# Mutating a minibinder against thioredoxin

The target is thioredoxin from Laurasiatheria.

Target sequence: MELLEVDLVKAILSKEEFELALKEAGERLVAVDFSATWCGPCRTIKPLFRSLSLKYEDVVFLEVDADECEELLRDLEIICIPTFQFYKNEEKVGEFCGAVKEKLEAIIAELK

Starting binder sequence: GYSLEEAERQIDKMLLEALQIPRIMGASASIEVTPKGRRYANFTLHILKPGEKEPSPHELPAFLPEKFADFEYFKRRALRIFREYVASQ

The two are predicted to dock like this:
Amino acid sequence: MELLEVDLVKAILSKEEFELALKEAGERLVAVDFSATWCGPCRTIKPLFRSLSLKYEDVVFLEVDADECEELLRDLEIICIPTFQFYKNEEKVGEFCGAVKEKLEAIIAELK
Amino acid sequence: GYSLEEAERQIDKMLLEALQIPRIMGASASIEVTPKGRRYANFTLHILKPGEKEPSPHELPAFLPEKFADFEYFKRRALRIFREYVASQ
């Protein structure tokens, strides 16, 4: 009865881990999912995010829980979830909020 | 922070502003409480899409007004998100 779940999404548990992950990614695109377990739209889009991590192995995929990383969300001024942010060379290159599957797919394909 | 009653009043005023956005024909909100006791707002916008005769409801992402002490700043950010969302429809 257990579902086998395979993906390359790294859970970020602190602002320090977030910053280190951005540094280690270098020139690779980093896609970040800011979400929470109580958020219905967040749960709806998460399977797509996970499948994209397997499709784009040259892109770094991170997830950040809003309840566990409050300081980070405050510093990044996240006002709604899910929010997706995209980074290259430690600089934000894209952002949108909402569980918009077509936009998530398109922006990753464009920015990779 | 603000009391629940103040949050509801401020959100009601924000919804009146949202109705000024082209193609938003209705707007509603609910304030929910997370398992950890934090408040968030869910918004539903009734949007008239190009070529359609009737508006349809669109549920937006969960909004976190308690993350900001200044409700005006939160409102400006949220209304910008509403405009961008409507433009994508």

All structures and binding outcomes here are computed predictions, not laboratory measurements.

## Step 1: Arg77Lys

If Arg77Lys is made, binding is predicted to be comparable. Binder Arg77, in the second helix, hydrogen-bonds to the backbone of target Glu77 and rests against target Ile79. Lysine, also long and positive, keeps both contacts and adds a salt bridge to Glu77, without evident benefit. The starting design remains the parent, the design on which the next mutation is made.

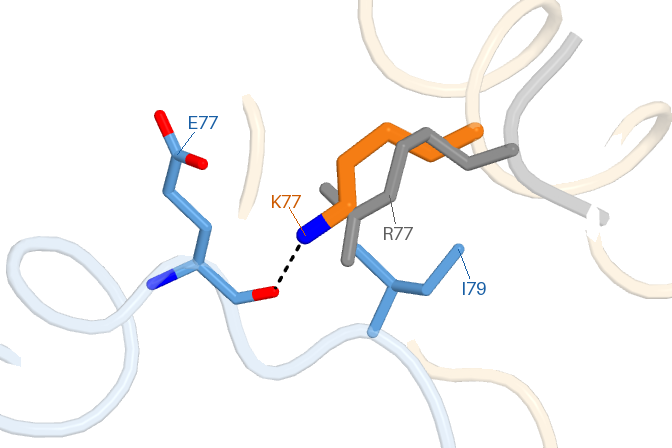
Arg77Lys beside target Glu77 and Ile79, with the old side chain gray, the new one orange and target residues blue. Here and below, any dashes link polar atoms that lie close in one sampled model; the text follows the consensus of the predictions, so the two can differ.

## Step 2: Tyr40Leu/Leu64Met

With Tyr40Leu/Leu64Met, the binder's predicted hold loosens. In the parent, Tyr40 on the second strand and Leu64 in a loop both lie against target Trp38. Leu64 also touches target Ile79 and Ile81, and shares a backbone hydrogen bond with Ile79. The variant cannot be placed reliably on the target. Either mutation may disturb this hydrophobic cluster, and neither is kept.

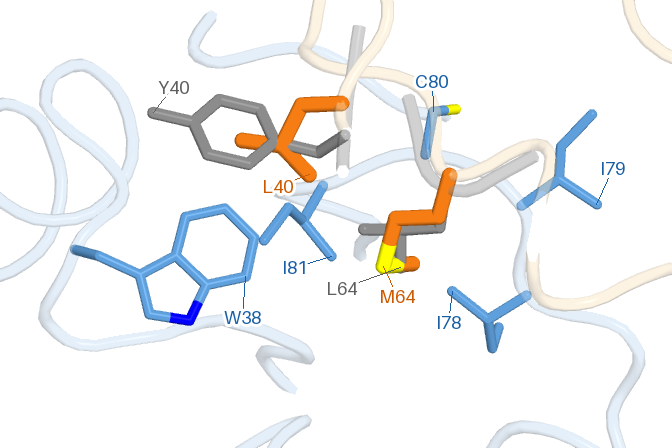
Tyr40Leu/Leu64Met with target Trp38, Ile79, Cys80 and Ile81.

## Step 3: Pro35Trp

Pro35Trp, applied to this binder, yields predicted binding equivalent to the parent's. The binder's loop proline has no lasting target contact, and tryptophan only grazes target Thr37, probably burying too little of its ring to matter. Proline stays.

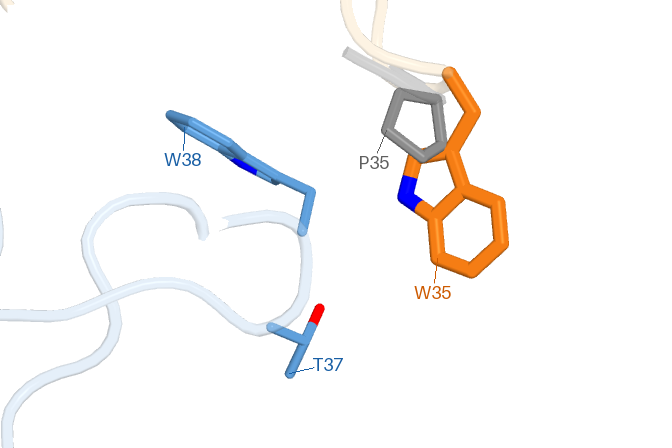
Pro35Trp near target Thr37 and Trp38.

## Step 4: Lys67Ala

Carrying Lys67Ala, the binder is expected to bind far less readily. Binder Lys67 lies in a loop without a persistent target contact, yet the variant has no dependable modelled placement. The contacts do not explain the loss, and lysine is retained.

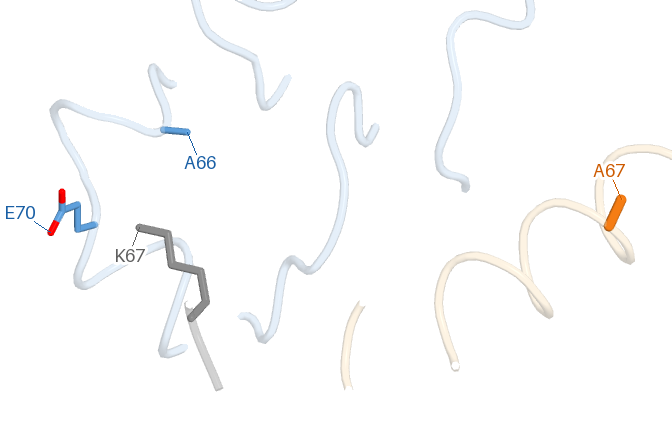
The Lys67Ala variant laid onto the parent's pose, with target Ala66 and Glu70.

## Step 5: Pro35Val/Ala62Gln

Swap in Pro35Val/Ala62Gln and the binder ends up weaker in the prediction. Neither residue at binder position 35 engages the target steadily. On the third strand, Gln62 keeps alanine's contact with target Trp38 and its backbone hydrogen bond to target Ile81, and also reaches target Cys39. A polar amide may suit this nonpolar patch poorly, though the two mutations are not separated. Both are dropped.

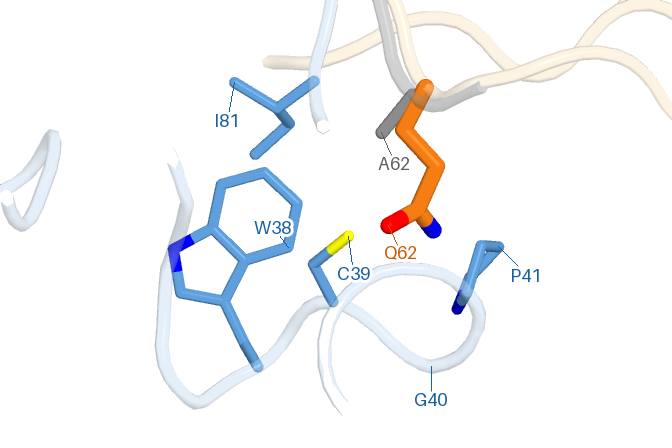
Ala62Gln with target Trp38, Cys39, Pro41 and Ile81.

## Step 6: Ser56Val

If Ser56Val is made, binding is predicted to be better. Neither serine nor valine at this third-strand position keeps contact with the target, so the interface offers no explanation. Valine's branched side chain favors strand conformations and may steady the binder itself. This variant becomes the parent.

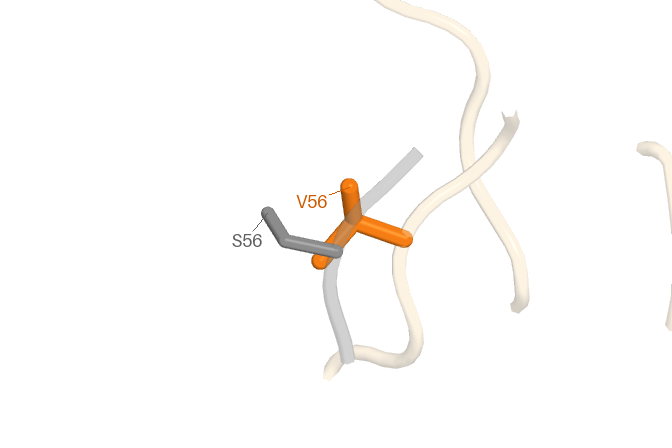
Ser56Val, with no target residue near enough to be drawn.

## Step 7: Phe63Ala

With Phe63Ala, the modelled hold tightens greatly. Binder Phe63, on the third strand, lies against target Ile79 and Cys80. Alanine gives up that packing, the binder shifts, and the backbone of position 63 hydrogen-bonds to that of target Ile79.

Binder Glu59 now meets target Pro41, and binder Pro61 leaves target Cys97 and Gly98 for Trp38, which binder Ala62 releases. Binder Arg38 also comes near the like charge of target Arg74. Removing the ring plausibly lets the strand pair with the target in a better alignment, outweighing any repulsion. The mutation is carried forward.

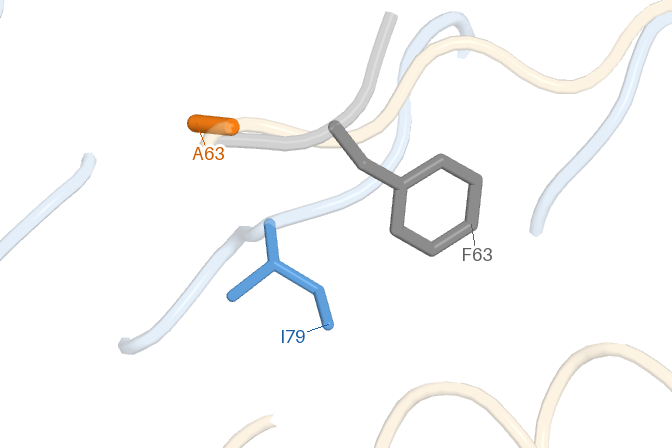
Phe63Ala at target Ile79, with the old binder laid onto the new pose.

## Step 8: Glu59Thr/Arg77Leu

Glu59Thr/Arg77Leu, applied to the new parent, yields a much looser predicted binder. Binder Thr59 still touches target Pro41. Binder Leu77 reaches target Ile79 but loses arginine's packing and hydrogen bond with target Glu77, as its side chain has no donor. Binder Glu66 also approaches the like-charged target Glu70, while the Arg38 pairing of like charges disappears. The lost hydrogen bond is a plausible cause, but neither mutation is tested alone. The parent stands.

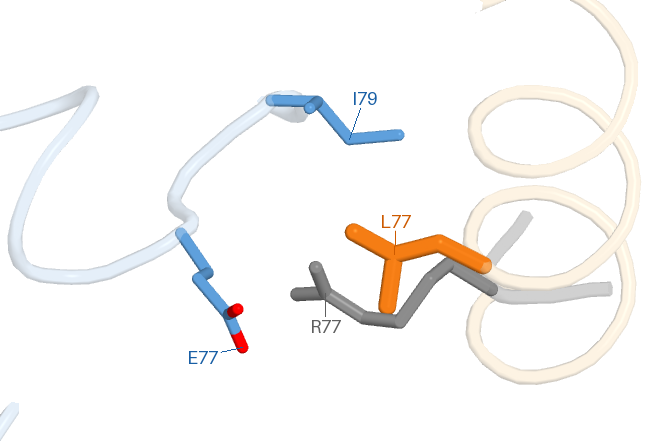
Arg77Leu beside target Glu77 and Ile79.

## Step 9: Tyr73Arg

Bearing Tyr73Arg, the binder is expected to bind as before. This second-helix position trades a hydrogen bond to target Glu77 for a salt bridge, suggesting that either polar partner serves the carboxylate. Elsewhere, binder Pro61 and Arg77 gain contacts with target Ile81 and Ile79 respectively, while binder Pro35 leaves target Trp38. Tyrosine is retained.

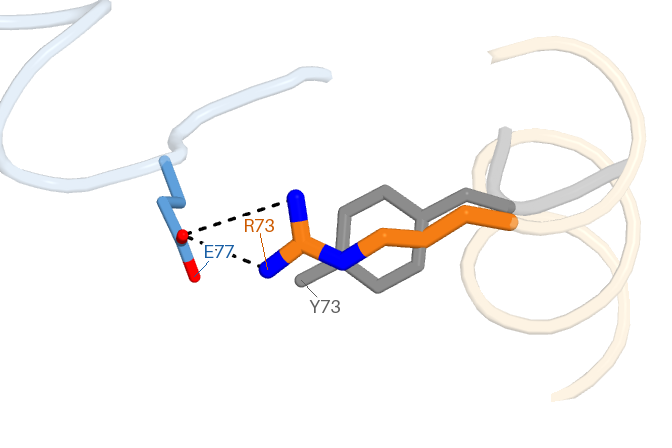
Tyr73Arg with target Glu77.

## Step 10: Leu60Thr/Tyr85Asp

Swap in Leu60Thr/Tyr85Asp and predicted binding ends up far weaker. The parent's Leu60, on the third strand, only brushes target Cys80 and Gly98, while Tyr85, in the second helix, covers target Gly98 and Val100. The variant finds no reliable position on the target. A short, charged aspartate seems a poor substitute for a ring on this nonpolar surface, although threonine may contribute. Both are discarded.

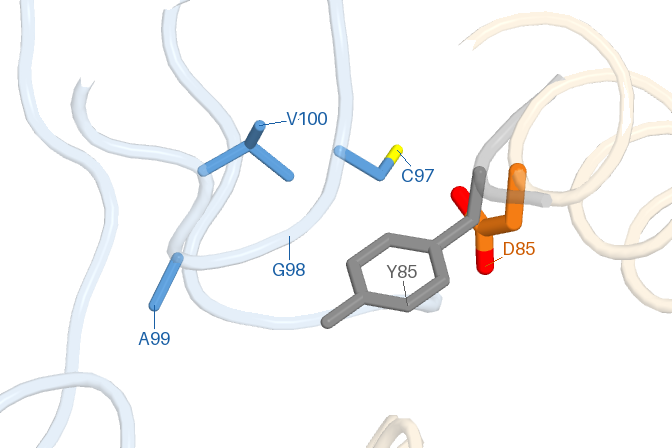
Tyr85Asp with target Cys97, Gly98, Ala99 and Val100.

## Step 11: Glu59Gln/Tyr85Arg

If Glu59Gln/Tyr85Arg is made, binding is predicted to be much poorer. Binder Gln59 only skims target Pro41, Arg85 keeps target Val100 but loses Gly98, and binder Ser88 comes away from Val100. Glycine leaves a flat patch of backbone that an aromatic ring can cover. Both charged replacements of Tyr85 fit a preference for that ring, though each comes with another mutation. The parent is unchanged.

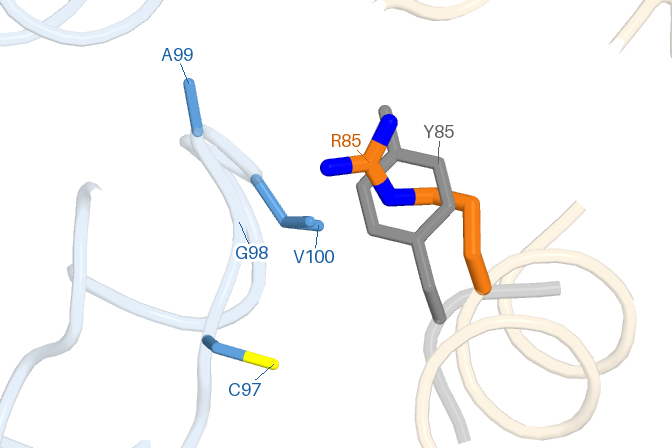
Tyr85Arg with target Cys97, Gly98, Ala99 and Val100.

## Step 12: Ile81Val

With Ile81Val, the computed hold loosens. Binder Ile81, in the second helix, spans target Ile79, Cys80 and Cys97. Valine, one carbon smaller, keeps the cysteines but misses Ile79, probably leaving the patch underfilled even though binder Arg77 now touches that residue. Binder Ser88 also loses target Val100, and binder Glu66 nears target Glu70. Isoleucine stays.

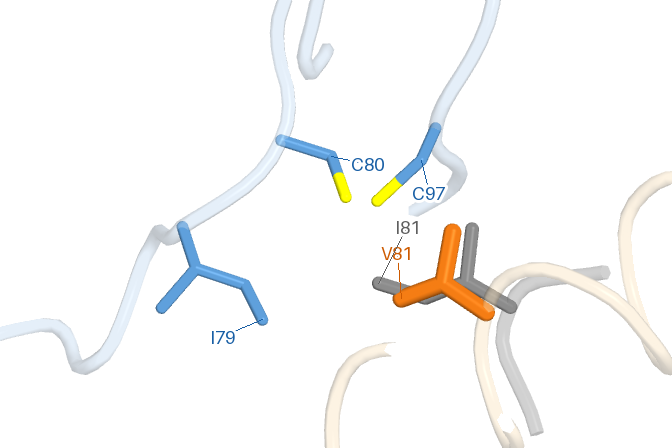
Ile81Val with target Ile79, Cys80 and Cys97.

## Step 13: Ala62Phe/Ser88Asp

Ala62Phe/Ser88Asp, applied to the parent, yields a tighter predicted binder. Where binder Ala62 hardly reaches target Ile79 and Cys80, phenylalanine settles against both. Near the end of the second helix, Asp88 keeps the contact with target Val100 and adds a salt bridge to target Lys103. Binder Pro61 and Arg77 gain target Ile81 and Ile79 respectively, while binder Pro35 loses target Trp38. Hydrophobic burial, charge pairing or both may account for the gain, and the pair is carried forward.

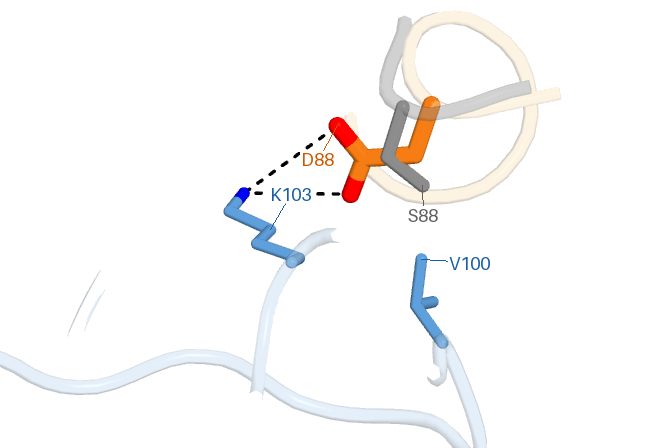
Ser88Asp with target Val100 and Lys103.

## Step 14: Ile81Phe/Asp88Leu

Carrying Ile81Phe/Asp88Leu, the binder is expected to bind much less readily. Binder Phe81 touches target Cys80 and Cys97 but, like valine, misses Ile79, suggesting that shape matters more than bulk here. Binder Leu88 keeps target Val100 but forfeits the salt bridge to Lys103. Either loss could be responsible, and neither mutation is kept.

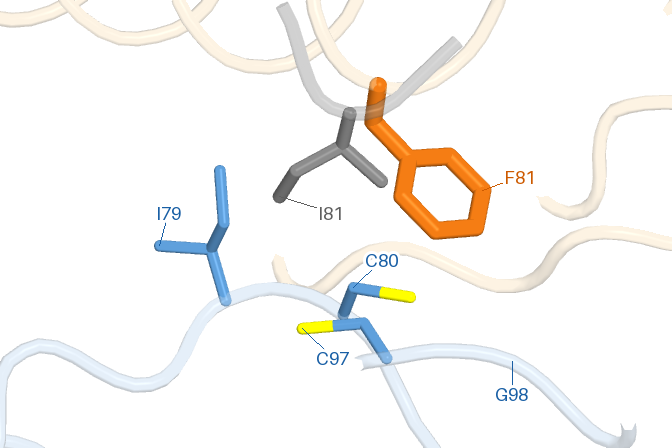
Ile81Phe with target Ile79, Cys80, Cys97 and Gly98.

## Step 15: Tyr73Arg

Swap Tyr73Arg into the current parent and predicted binding ends up about the same. As in step 9, a salt bridge replaces the hydrogen bond to target Glu77. The cost of stripping water from the charges may offset their attraction. Tyrosine again stays.

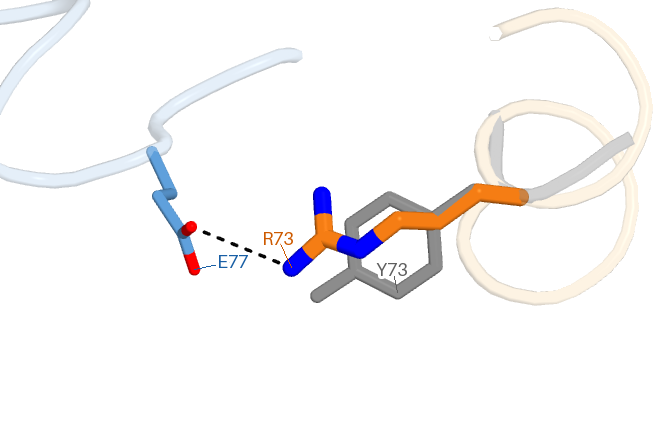
Tyr73Arg beside target Glu77.

## Step 16: Thr34Ile/Lys36His

If Thr34Ile/Lys36His is made, binding is expected to be comparable. On the binder's first strand, Ile34 leans on target Trp38 as threonine does. In the following loop, His36 loses lysine's salt bridge to target Glu68. That bridge may be worth little, or isoleucine may compensate. The parent is kept.

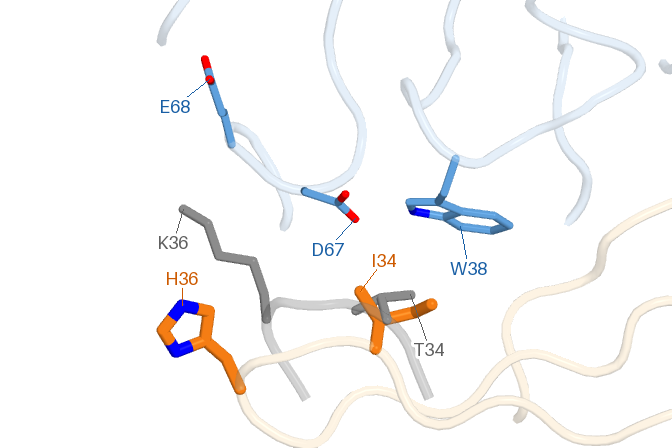
Thr34Ile/Lys36His with target Trp38, Asp67 and Glu68.

## The resulting design

The best design is the one from step 13, carrying Ser56Val/Ala62Phe/Phe63Ala/Ser88Asp. It is predicted to bind far better than the starting design, through a confidently modelled interface.

Final binder sequence: GYSLEEAERQIDKMLLEALQIPRIMGASASIEVTPKGRRYANFTLHILKPGEKEPVPHELPFALPEKFADFEYFKRRALRIFREYVADQ

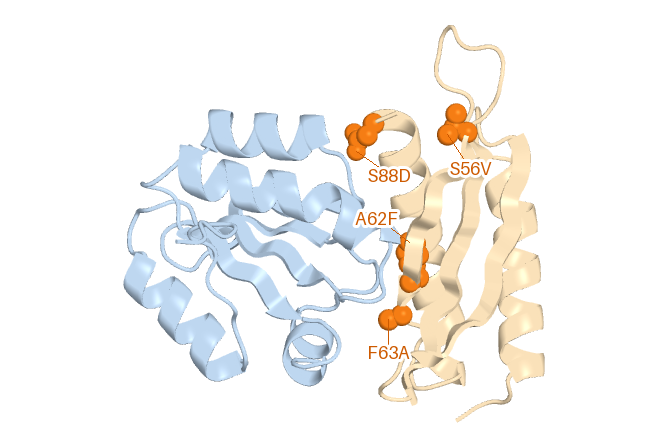
The whole final complex, with the target pale blue, the binder pale orange and the side chains that differ from the start as orange spheres.

## What thioredoxin wants from a binder

The predictions favor a binder strand whose backbone, at Pro61 and Ala63, pairs with target Ile81 and Ile79. Position 63 does far better with alanine than with phenylalanine, position 62 then accommodates a ring against target Ile79 and Cys80, and valine is preferred to serine at 56. Binder Thr34, Tyr40 and Pro61 gather around target Trp38, and binder Glu59 rests on target Pro41.

Along the binder's second helix, the predictions favor hydrogen-bond donors at 73 and 77 for target Glu77, and isoleucine at 81 for target Ile79, Cys80 and Cys97. Paired mutations suggest, less firmly, an aromatic ring at 85 over target Gly98 and Val100, and an acid at 88 facing target Lys103.

The predictions argue against shrinking binder Ile81 or replacing binder Lys67 with alanine, despite its lack of steady contacts. They also disfavor combinations that replace Tyr40 and Leu64, enlarge position 81, make 77 or 88 nonpolar, or put a charge at 85. Extra salt bridges to target Glu77 bring no predicted gain.